# Shaping a nanobody interface against a cupin domain protein

The target is (S)-ureidoglycine aminohydrolase cupin domain-containing protein.

Target sequence: MLEAKTLDKPDERRDFPRGHIEAVHMEGLDFAVATFEPGWRWSESVAPIAGTDSCMIHHNCYVVEGRMHVRMDDGTESEVGPGDVFVCSPGHDAWVVGDAQCVVYDFAGSMAKEYAKAD

Starting nanobody, numbered sequentially along the chain: EVQLVESGGGLVQPGGSLTLSCAASGFTISRYDVAWYRQAPGKKRELVAGVSSRGIPSYMDSVKGRFTISRDNAKNSVYLQMNSLRAEDTAVYYCAAAHLIDPFNVYWGQGTLVTVSS

The predicted pose of the binder on its target:
Amino acid sequence: MLEAKTLDKPDERRDFPRGHIEAVHMEGLDFAVATFEPGWRWSESVAPIAGTDSCMIHHNCYVVEGRMHVRMDDGTESEVGPGDVFVCSPGHDAWVVGDAQCVVYDFAGSMAKEYAKAD
Amino acid sequence: EVQLVESGGGLVQPGGSLTLSCAASGFTISRYDVAWYRQAPGKKRELVAGVSSRGIPSYMDSVKGRFTISRDNAKNSVYLQMNSLRAEDTAVYYCAAAHLIDPFNVYWGQGTLVTVSS
């Protein structure tokens, strides 16, 4: 099977304070591009609406532009920037670093290939 | 109507086991990240375990090796197997579901009580 879509015509868009997410939905992949403006912080922009103290999403990301600081609930933290690939488990906060917007690709990919193994 | 319903809570002795279930209706759980939270009296609700839409589990340190989270997309459900239970595991347990592209719309269950007591 072959599927192709373009973020020029996203299937969904979600706006939030200081940012937005655009996504396409495919059989094996939900793919999102998130754009965060300077001053964006998950605990300020998202937490009040989501109703959680920290983000519960498992992220698999590539940073396109800008910089972001990620802090896990256990105190582990890292700053990421253009060209970085990162994964974070549920239980984190994150914020844009500096005066430029941060653009991130986020892959909610298929697990079928990795877990459909039969002996 | 969109719902998450937890079940499987109860009274159990220290060292015992319980299996919690979280059943989704009104939407398909397969593309959602699902997590279990717990809230003890007088404490903040805390993340216990999560399983991504791709089936990748995560756990808070205090439950690693004792709790196992799993998903069964065919039954539209997520499970938390709790072994070697301790008094400090006593709490109301909630499941929550969220999707990457709609992080503002977290679905919550009503909770199921787990009491670990002699």
């Amino acid at each position: 099977m072959l599927e192709a879509k373009t973020l020029d015509k996203p299937d969904e868009r979600r706006d939030f304070p200081r940012g937005h997410i655009e996504a396409v939905h495919m059989e094996g992949l939900d793919f999102a591009v998130a754009t965060f403006e300077p001053g964006w912080r998950w605990s300020e922009s998202v937490a009040p609406i989501a109703g959680t103290d920290s983000c519960m999403i498992h992220h698999n990301c590539y940073v396109v532009e800008g910089r972001m600081h990620v802090r896990m609930d256990d105190g582990t933290e890292s700053e990421v920037g253009p060209g970085d690939v990162f994964v974070c488990s549920p239980g984190h906060d994150a914020w844009v670093v500096g005066d430029a917007q941060c653009v991130v690709y986020d892959f909610a990919g298929s697990m079928a290939k990795e877990y459909a193994k039969a002996d | 109507e969109v719902q998450l319903v937890e079940s499987g809570g109860g009274l159990v002795q220290p060292g015992g086991s319980l299996t919690l279930s979280c059943a989704a209706s009104g939407f398909t759980i397969s593309r959602y990240d699902v997590a279990w939270y717990r809230q003890a009296p007088g404490k903040k609700r805390e993340l216990v375990a999560g399983v991504s839409s791709r089936g990748i589990p995560s756990y808070m340190d205090s439950v690693k090796g004792r709790f196992t989270i799993s998903r069964d997309n065919a039954k539209n459900s997520v499970y938390l197997q709790m072994n070697s239970l301790r008094a400090e595991d006593t709490a109301v347990y909630y499941c929550a579901a969220a999707h990457l592209i709609d992080p503002f719309n977290v679905y919550w269950g009503q909770g199921t009580l787990v009491t670990v007591s002699s």

All structures and binding outcomes here are computed, not measured.

## Packing and salt bridges across the loops

The first variant changes the binder's aspartate 33 to valine and phenylalanine 104 to leucine. In CDR1, Asp33 rests on target Ile57 and hydrogen-bonds to the backbone of target His58; in CDR3, Phe104 contacts target Phe16, Val46 and Ile49. Carrying both mutations, the binder is predicted to be greatly impaired relative to the start, which remains the current lead. No reliable complex emerges, so neither mutation can be singled out.

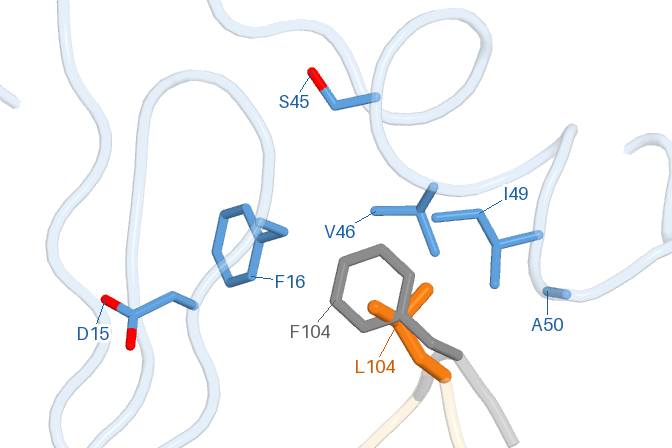
Phenylalanine 104 to leucine, overlaid on the lead's pose, with the old side chain gray, the new one orange, and target residues including Phe16, Val46 and Ile49 blue. Dashes in these pictures mark polar contacts in a single prediction; only those that persist from model to model count as bonds in the text.

Next come arginine 31 to leucine in CDR1 and aspartate 102 to serine in CDR3. Arg31 forms a salt bridge with target Asp30 and hydrogen-bonds to the target's Met26 backbone, while Asp102 pairs with target Arg14. Here is what the pair does: it sharply lowers predicted affinity. The binder's placement is uncertain, but removing both charge pairs at once may be costly.

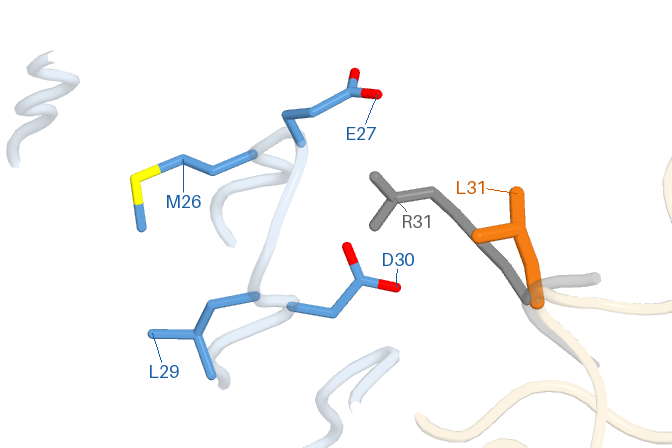
Arginine 31 to leucine, near target Met26 and Asp30.

In CDR2, isoleucine 56 to valine accompanies serine 58 to asparagine. Ile56 lies against target His58, and Ser58 grazes target Ser89 and Pro90. If mutated this way, the binder is expected to bind far less strongly. With no dependable structure, reduced packing and crowding are only possible explanations.

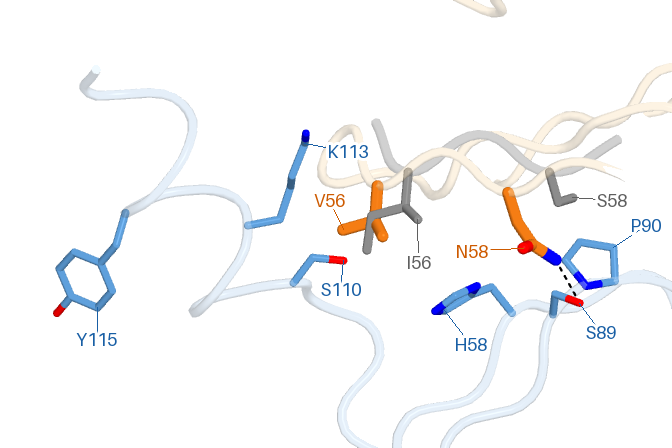
Isoleucine 56 to valine and serine 58 to asparagine, near target His58, Ser89 and Pro90.

Another variant combines serine 58 to glycine, beside target Pro90, with phenylalanine 104 to proline, at the hydrophobic patch around target Phe16. Relative to the current lead, the modelled interaction is much weaker. Its contacts are unresolved, though either substitution could alter backbone shape.

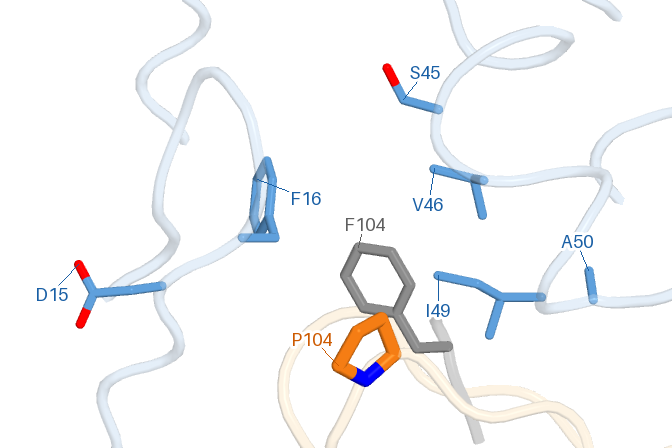
Phenylalanine 104 to proline, near target Phe16, Val46 and Ile49.

Aspartate 102 to tyrosine, alone, replaces the charged partner of target Arg14 with an aromatic ring. Bearing this mutation, the binder is predicted to bind far less strongly. No convincing pose results; the lost charge or added bulk may matter while the rest of the loop is unchanged.

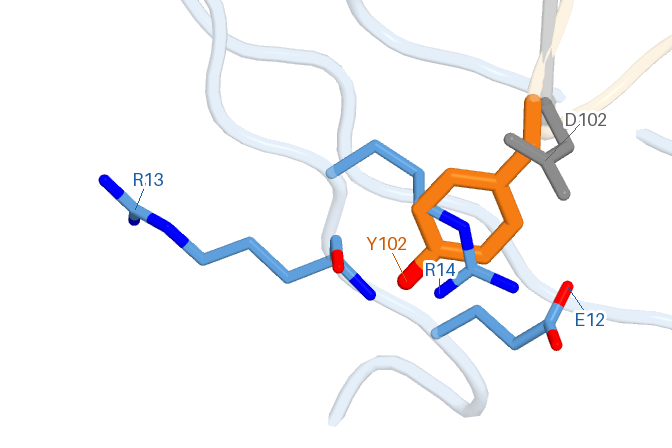
Aspartate 102 to tyrosine, overlaid on the lead's pose near target Glu12 and Arg14.

Serine 58 to threonine adds a methyl group near target Pro90, while phenylalanine 104 to methionine replaces the ring against target Phe16, Val46 and Ile49. Together they are likely a major setback. The model is too uncertain to show why.

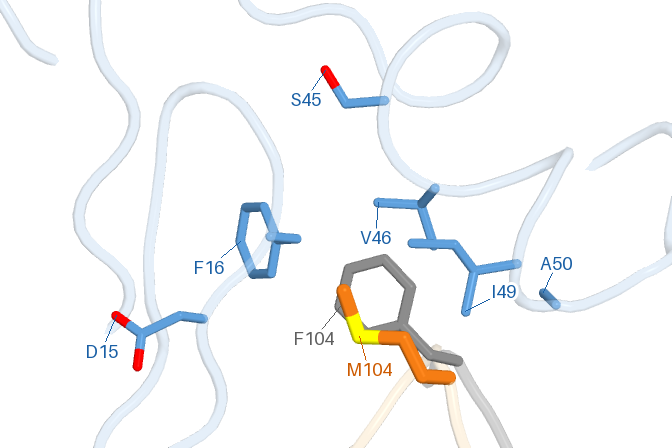
Phenylalanine 104 to methionine, near target Phe16, Val46 and Ile49.

## Around the target's strands and neighboring loops

Arginine 31 to serine shortens the side chain that reaches target Met26 and Asp30. With it, the binder is about unchanged in predicted binding, and the mutation is not kept. Ser31 makes no lasting contact, and binder Leu100 loses touch with target Ala32. The arginine's salt bridge therefore appears dispensable.

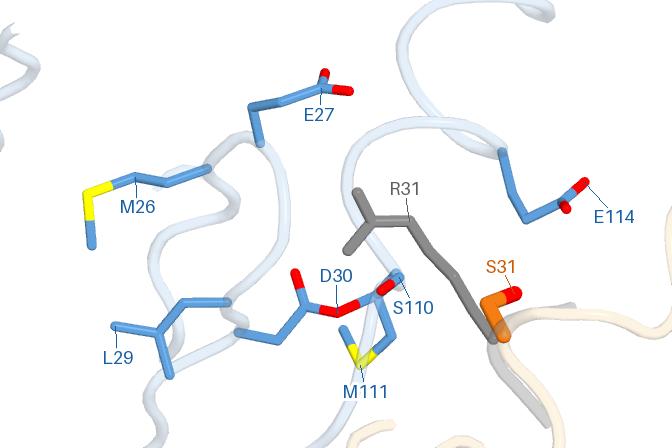
Arginine 31 to serine, near target Met26, Glu27 and Asp30.

In CDR3, alanine 98 to isoleucine joins isoleucine 101 to serine. Ala98 touches target Met56, and Ile101 spans target strand residues Glu12, Ile21, Ala23 and His25. The computed effect is a steep drop in affinity. No trustworthy pose distinguishes crowding at position 98 from lost hydrophobic contact at 101.

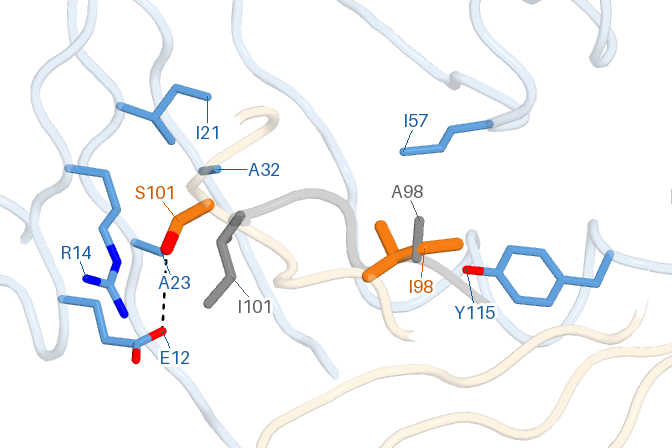
Alanine 98 to isoleucine and isoleucine 101 to serine, near target Ile21, Ala23 and Ile57.

Serine 58 to isoleucine enlarges the residue that skims target Ser89 and Pro90. Given only this change, the binder is predicted to bind much more weakly. Its position cannot be established, but the result suggests that a bulky, branched side chain fits poorly here.

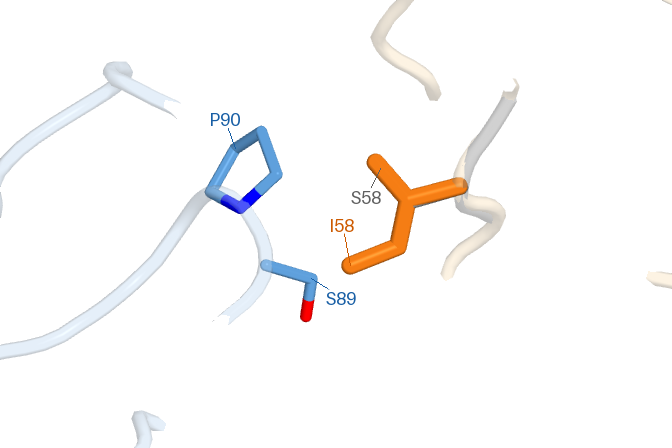
Serine 58 to isoleucine, overlaid on the lead's pose near target Ser89 and Pro90.

Aspartate 102 to tyrosine returns, now with phenylalanine 104 to histidine, altering the contacts with target Arg14 and the hydrophobic patch. Against the current lead, the predicted interaction is neither clearly stronger nor weaker, so the lead stays. Tyr102 lies against target Glu12 and Arg14 and hydrogen-bonds to that glutamate. His104 retains target Ile49, while binder Leu100 loses target Ala32. Since the tyrosine alone fares badly, the histidine may help the loop accommodate it.

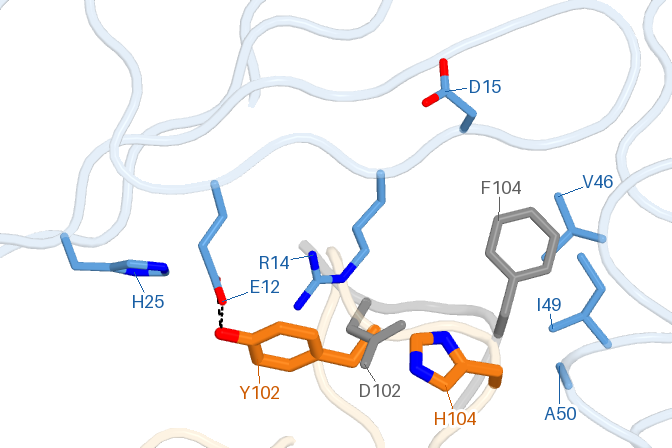
Aspartate 102 to tyrosine and phenylalanine 104 to histidine, near target Glu12, Arg14 and Ile49.

In CDR1, arginine 31 to serine, opposite target Asp30, is paired with valine 34 to glycine. Val34 only brushes target Met56. Bearing both, the binder is expected to bind far less strongly, and no clear arrangement emerges. Because Ser31 alone is tolerated, suspicion falls on the glycine or the combination; Val34 may support the loop's shape.

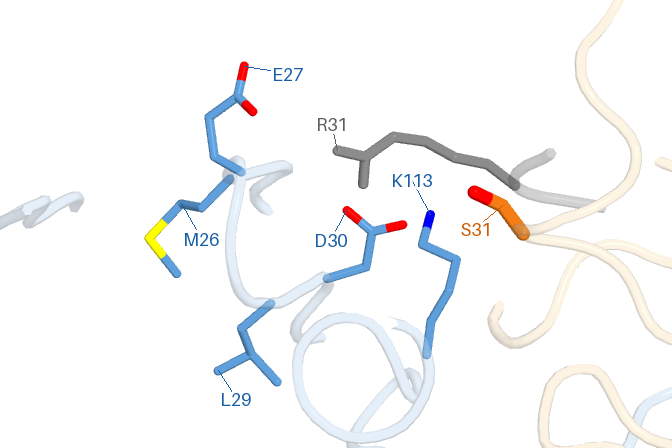
Arginine 31 to serine, near target Met26, Asp30 and Lys113.

Serine 52 to valine changes a CDR2 contact with target His58, and leucine 100 to valine shortens a CDR3 residue resting on target Ala32 and Asp106. This variant is predicted to be a large setback. Without a credible complex, the cause remains open.

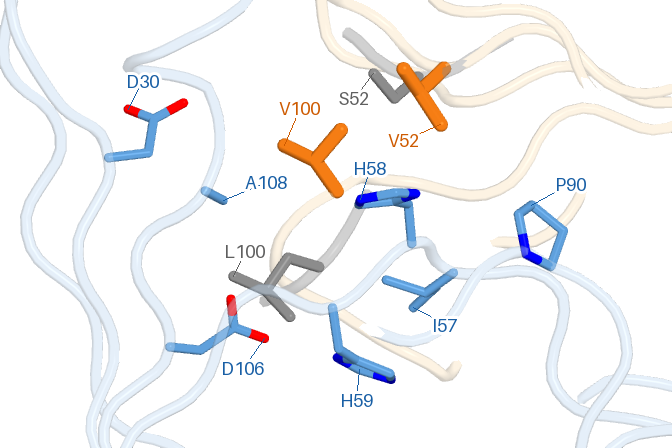
Serine 52 to valine and leucine 100 to valine, near target His58 and Asp106.

## CDR3 and the flanking loops

Histidine 99 to isoleucine replaces a ring that touches and hydrogen-bonds to target Asp30. Carrying it, the binder roughly matches the current lead in predicted binding, and the mutation is set aside. Ile99 only grazes target Ile57, and binder Arg31 no longer packs against target Asp30. The histidine's hydrogen bond seems to contribute little overall.

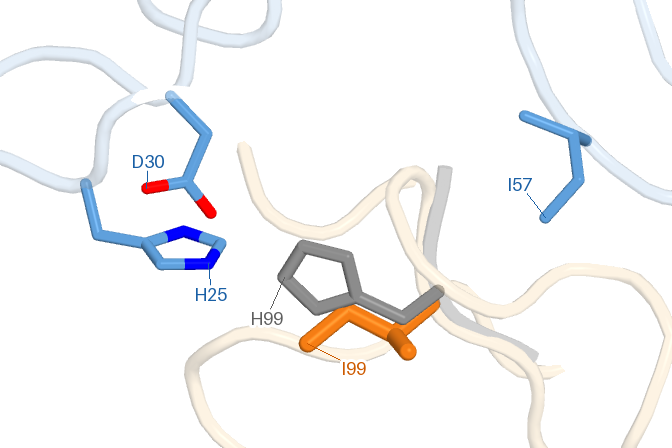
Histidine 99 to isoleucine, near target His25, Asp30 and Ile57.

Aspartate 33 to threonine comes with proline 103 to phenylalanine. Asp33 meets target Ile57 and the His58 backbone, while Pro103 sits on target Ile21. Here is what they do: they greatly raise predicted affinity, making this variant the current lead.

Thr33 keeps the aspartate's contacts and adds target Met56. Phe103 reaches target Phe16 and Val46, although binder Asp102 loses its packing against target Arg14. Plausibly, the ring covers hydrophobic surface beyond proline's reach, and neutral threonine suits nonpolar neighbors better than a charge does. Neither mutation is tested alone, so the credit cannot be divided.

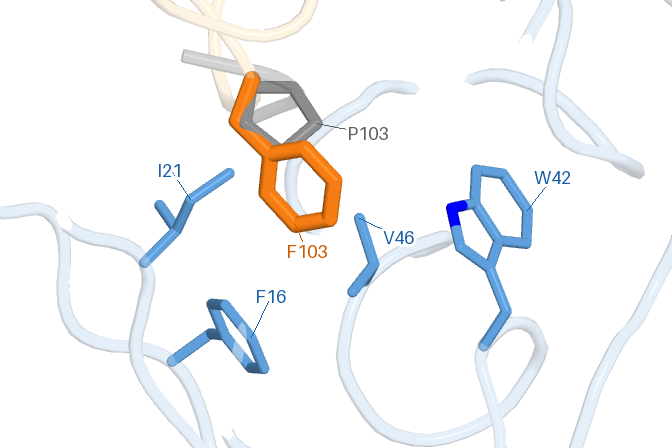
Proline 103 to phenylalanine, near target Phe16, Ile21, Trp42 and Val46.

Arginine 54 to glycine removes a CDR2 side chain that, in this lead, lightly touches target Asn60 and Met111. If so mutated, the binder is predicted to bind more strongly, and it becomes the current lead. Gly54 brushes target Gly109 and Lys113, and binder Leu100 gains contact with target Phe107. Shedding a long, little-used side chain may let the loops settle more favorably.

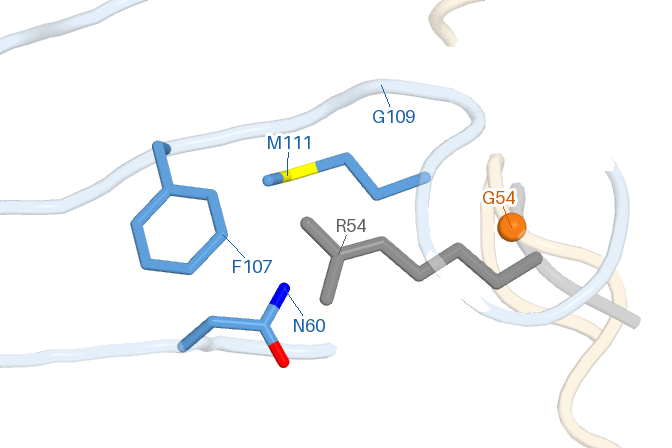
Arginine 54 to glycine, near target Asn60, Phe107, Gly109 and Met111.

Isoleucine 101 to valine trims a residue now resting on target Glu12 and Ala23. Relative to the current lead, the modelled interaction is about as strong, and isoleucine stays. Val101 preserves both contacts, suggesting that the extra carbon matters little. Elsewhere, binder Arg31 and Asp102 gain packing against target Gly28 and Arg14, respectively, while binder His99 loses packing against target Asp30.

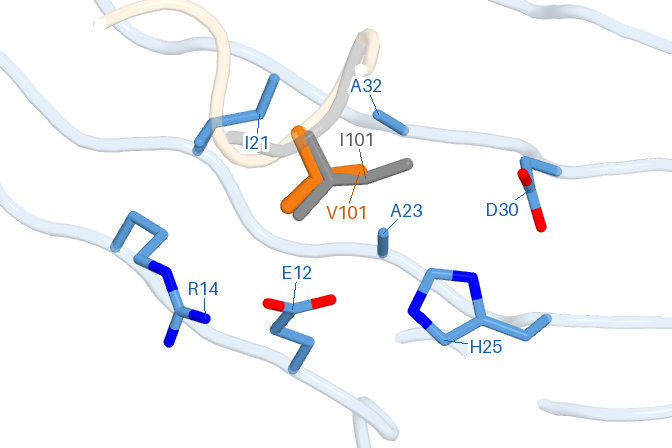
Isoleucine 101 to valine, near target Glu12, Ile21 and Ala23.

## The whole interface

The best design carries aspartate 33 to threonine, arginine 54 to glycine and proline 103 to phenylalanine. Its predicted binding is far better than the start's, with moderate confidence in the modelled interface.

Final sequence: EVQLVESGGGLVQPGGSLTLSCAASGFTISRYTVAWYRQAPGKKRELVAGVSSGGIPSYMDSVKGRFTISRDNAKNSVYLQMNSLRAEDTAVYYCAAAHLIDFFNVYWGQGTLVTVSS

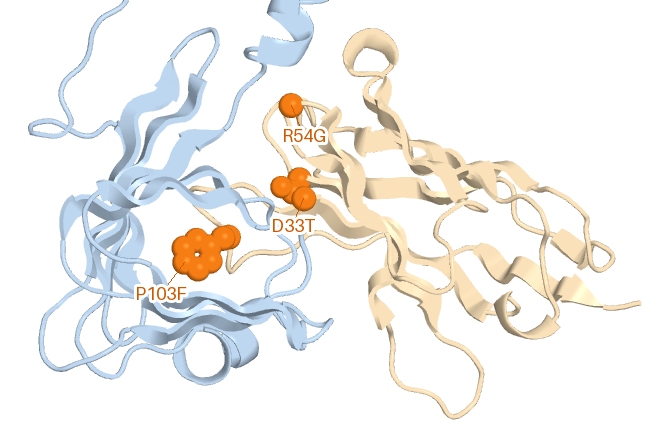
The final complex, with the target pale blue, the binder pale orange and side chains that differ from the start as orange spheres.

The predictions favor a largely hydrophobic CDR3. Phe103 covers target Phe16, Val46 and Ile57; Phe104 meets target Arg14 and Ile49; and Leu100 rests on target Asp106 and Phe107. Position 101 accepts isoleucine or valine. Around target Met56, Ile57 and His58, the favored binder presents uncharged Thr33, Ser52, Ile56 and Ala98, and glycine is preferred to arginine at position 54.

Among the binder's polar contacts, Arg31 and His99 each tolerate a replacement, whereas Asp102, which pairs with target Arg14, accepts tyrosine only alongside His104 among these variants. The predictions discourage bulk at binder position 58. Less certainly, because the mutations come in pairs, they also discourage glycine at 34, a small polar residue at 101 and nonaromatic residues at 104.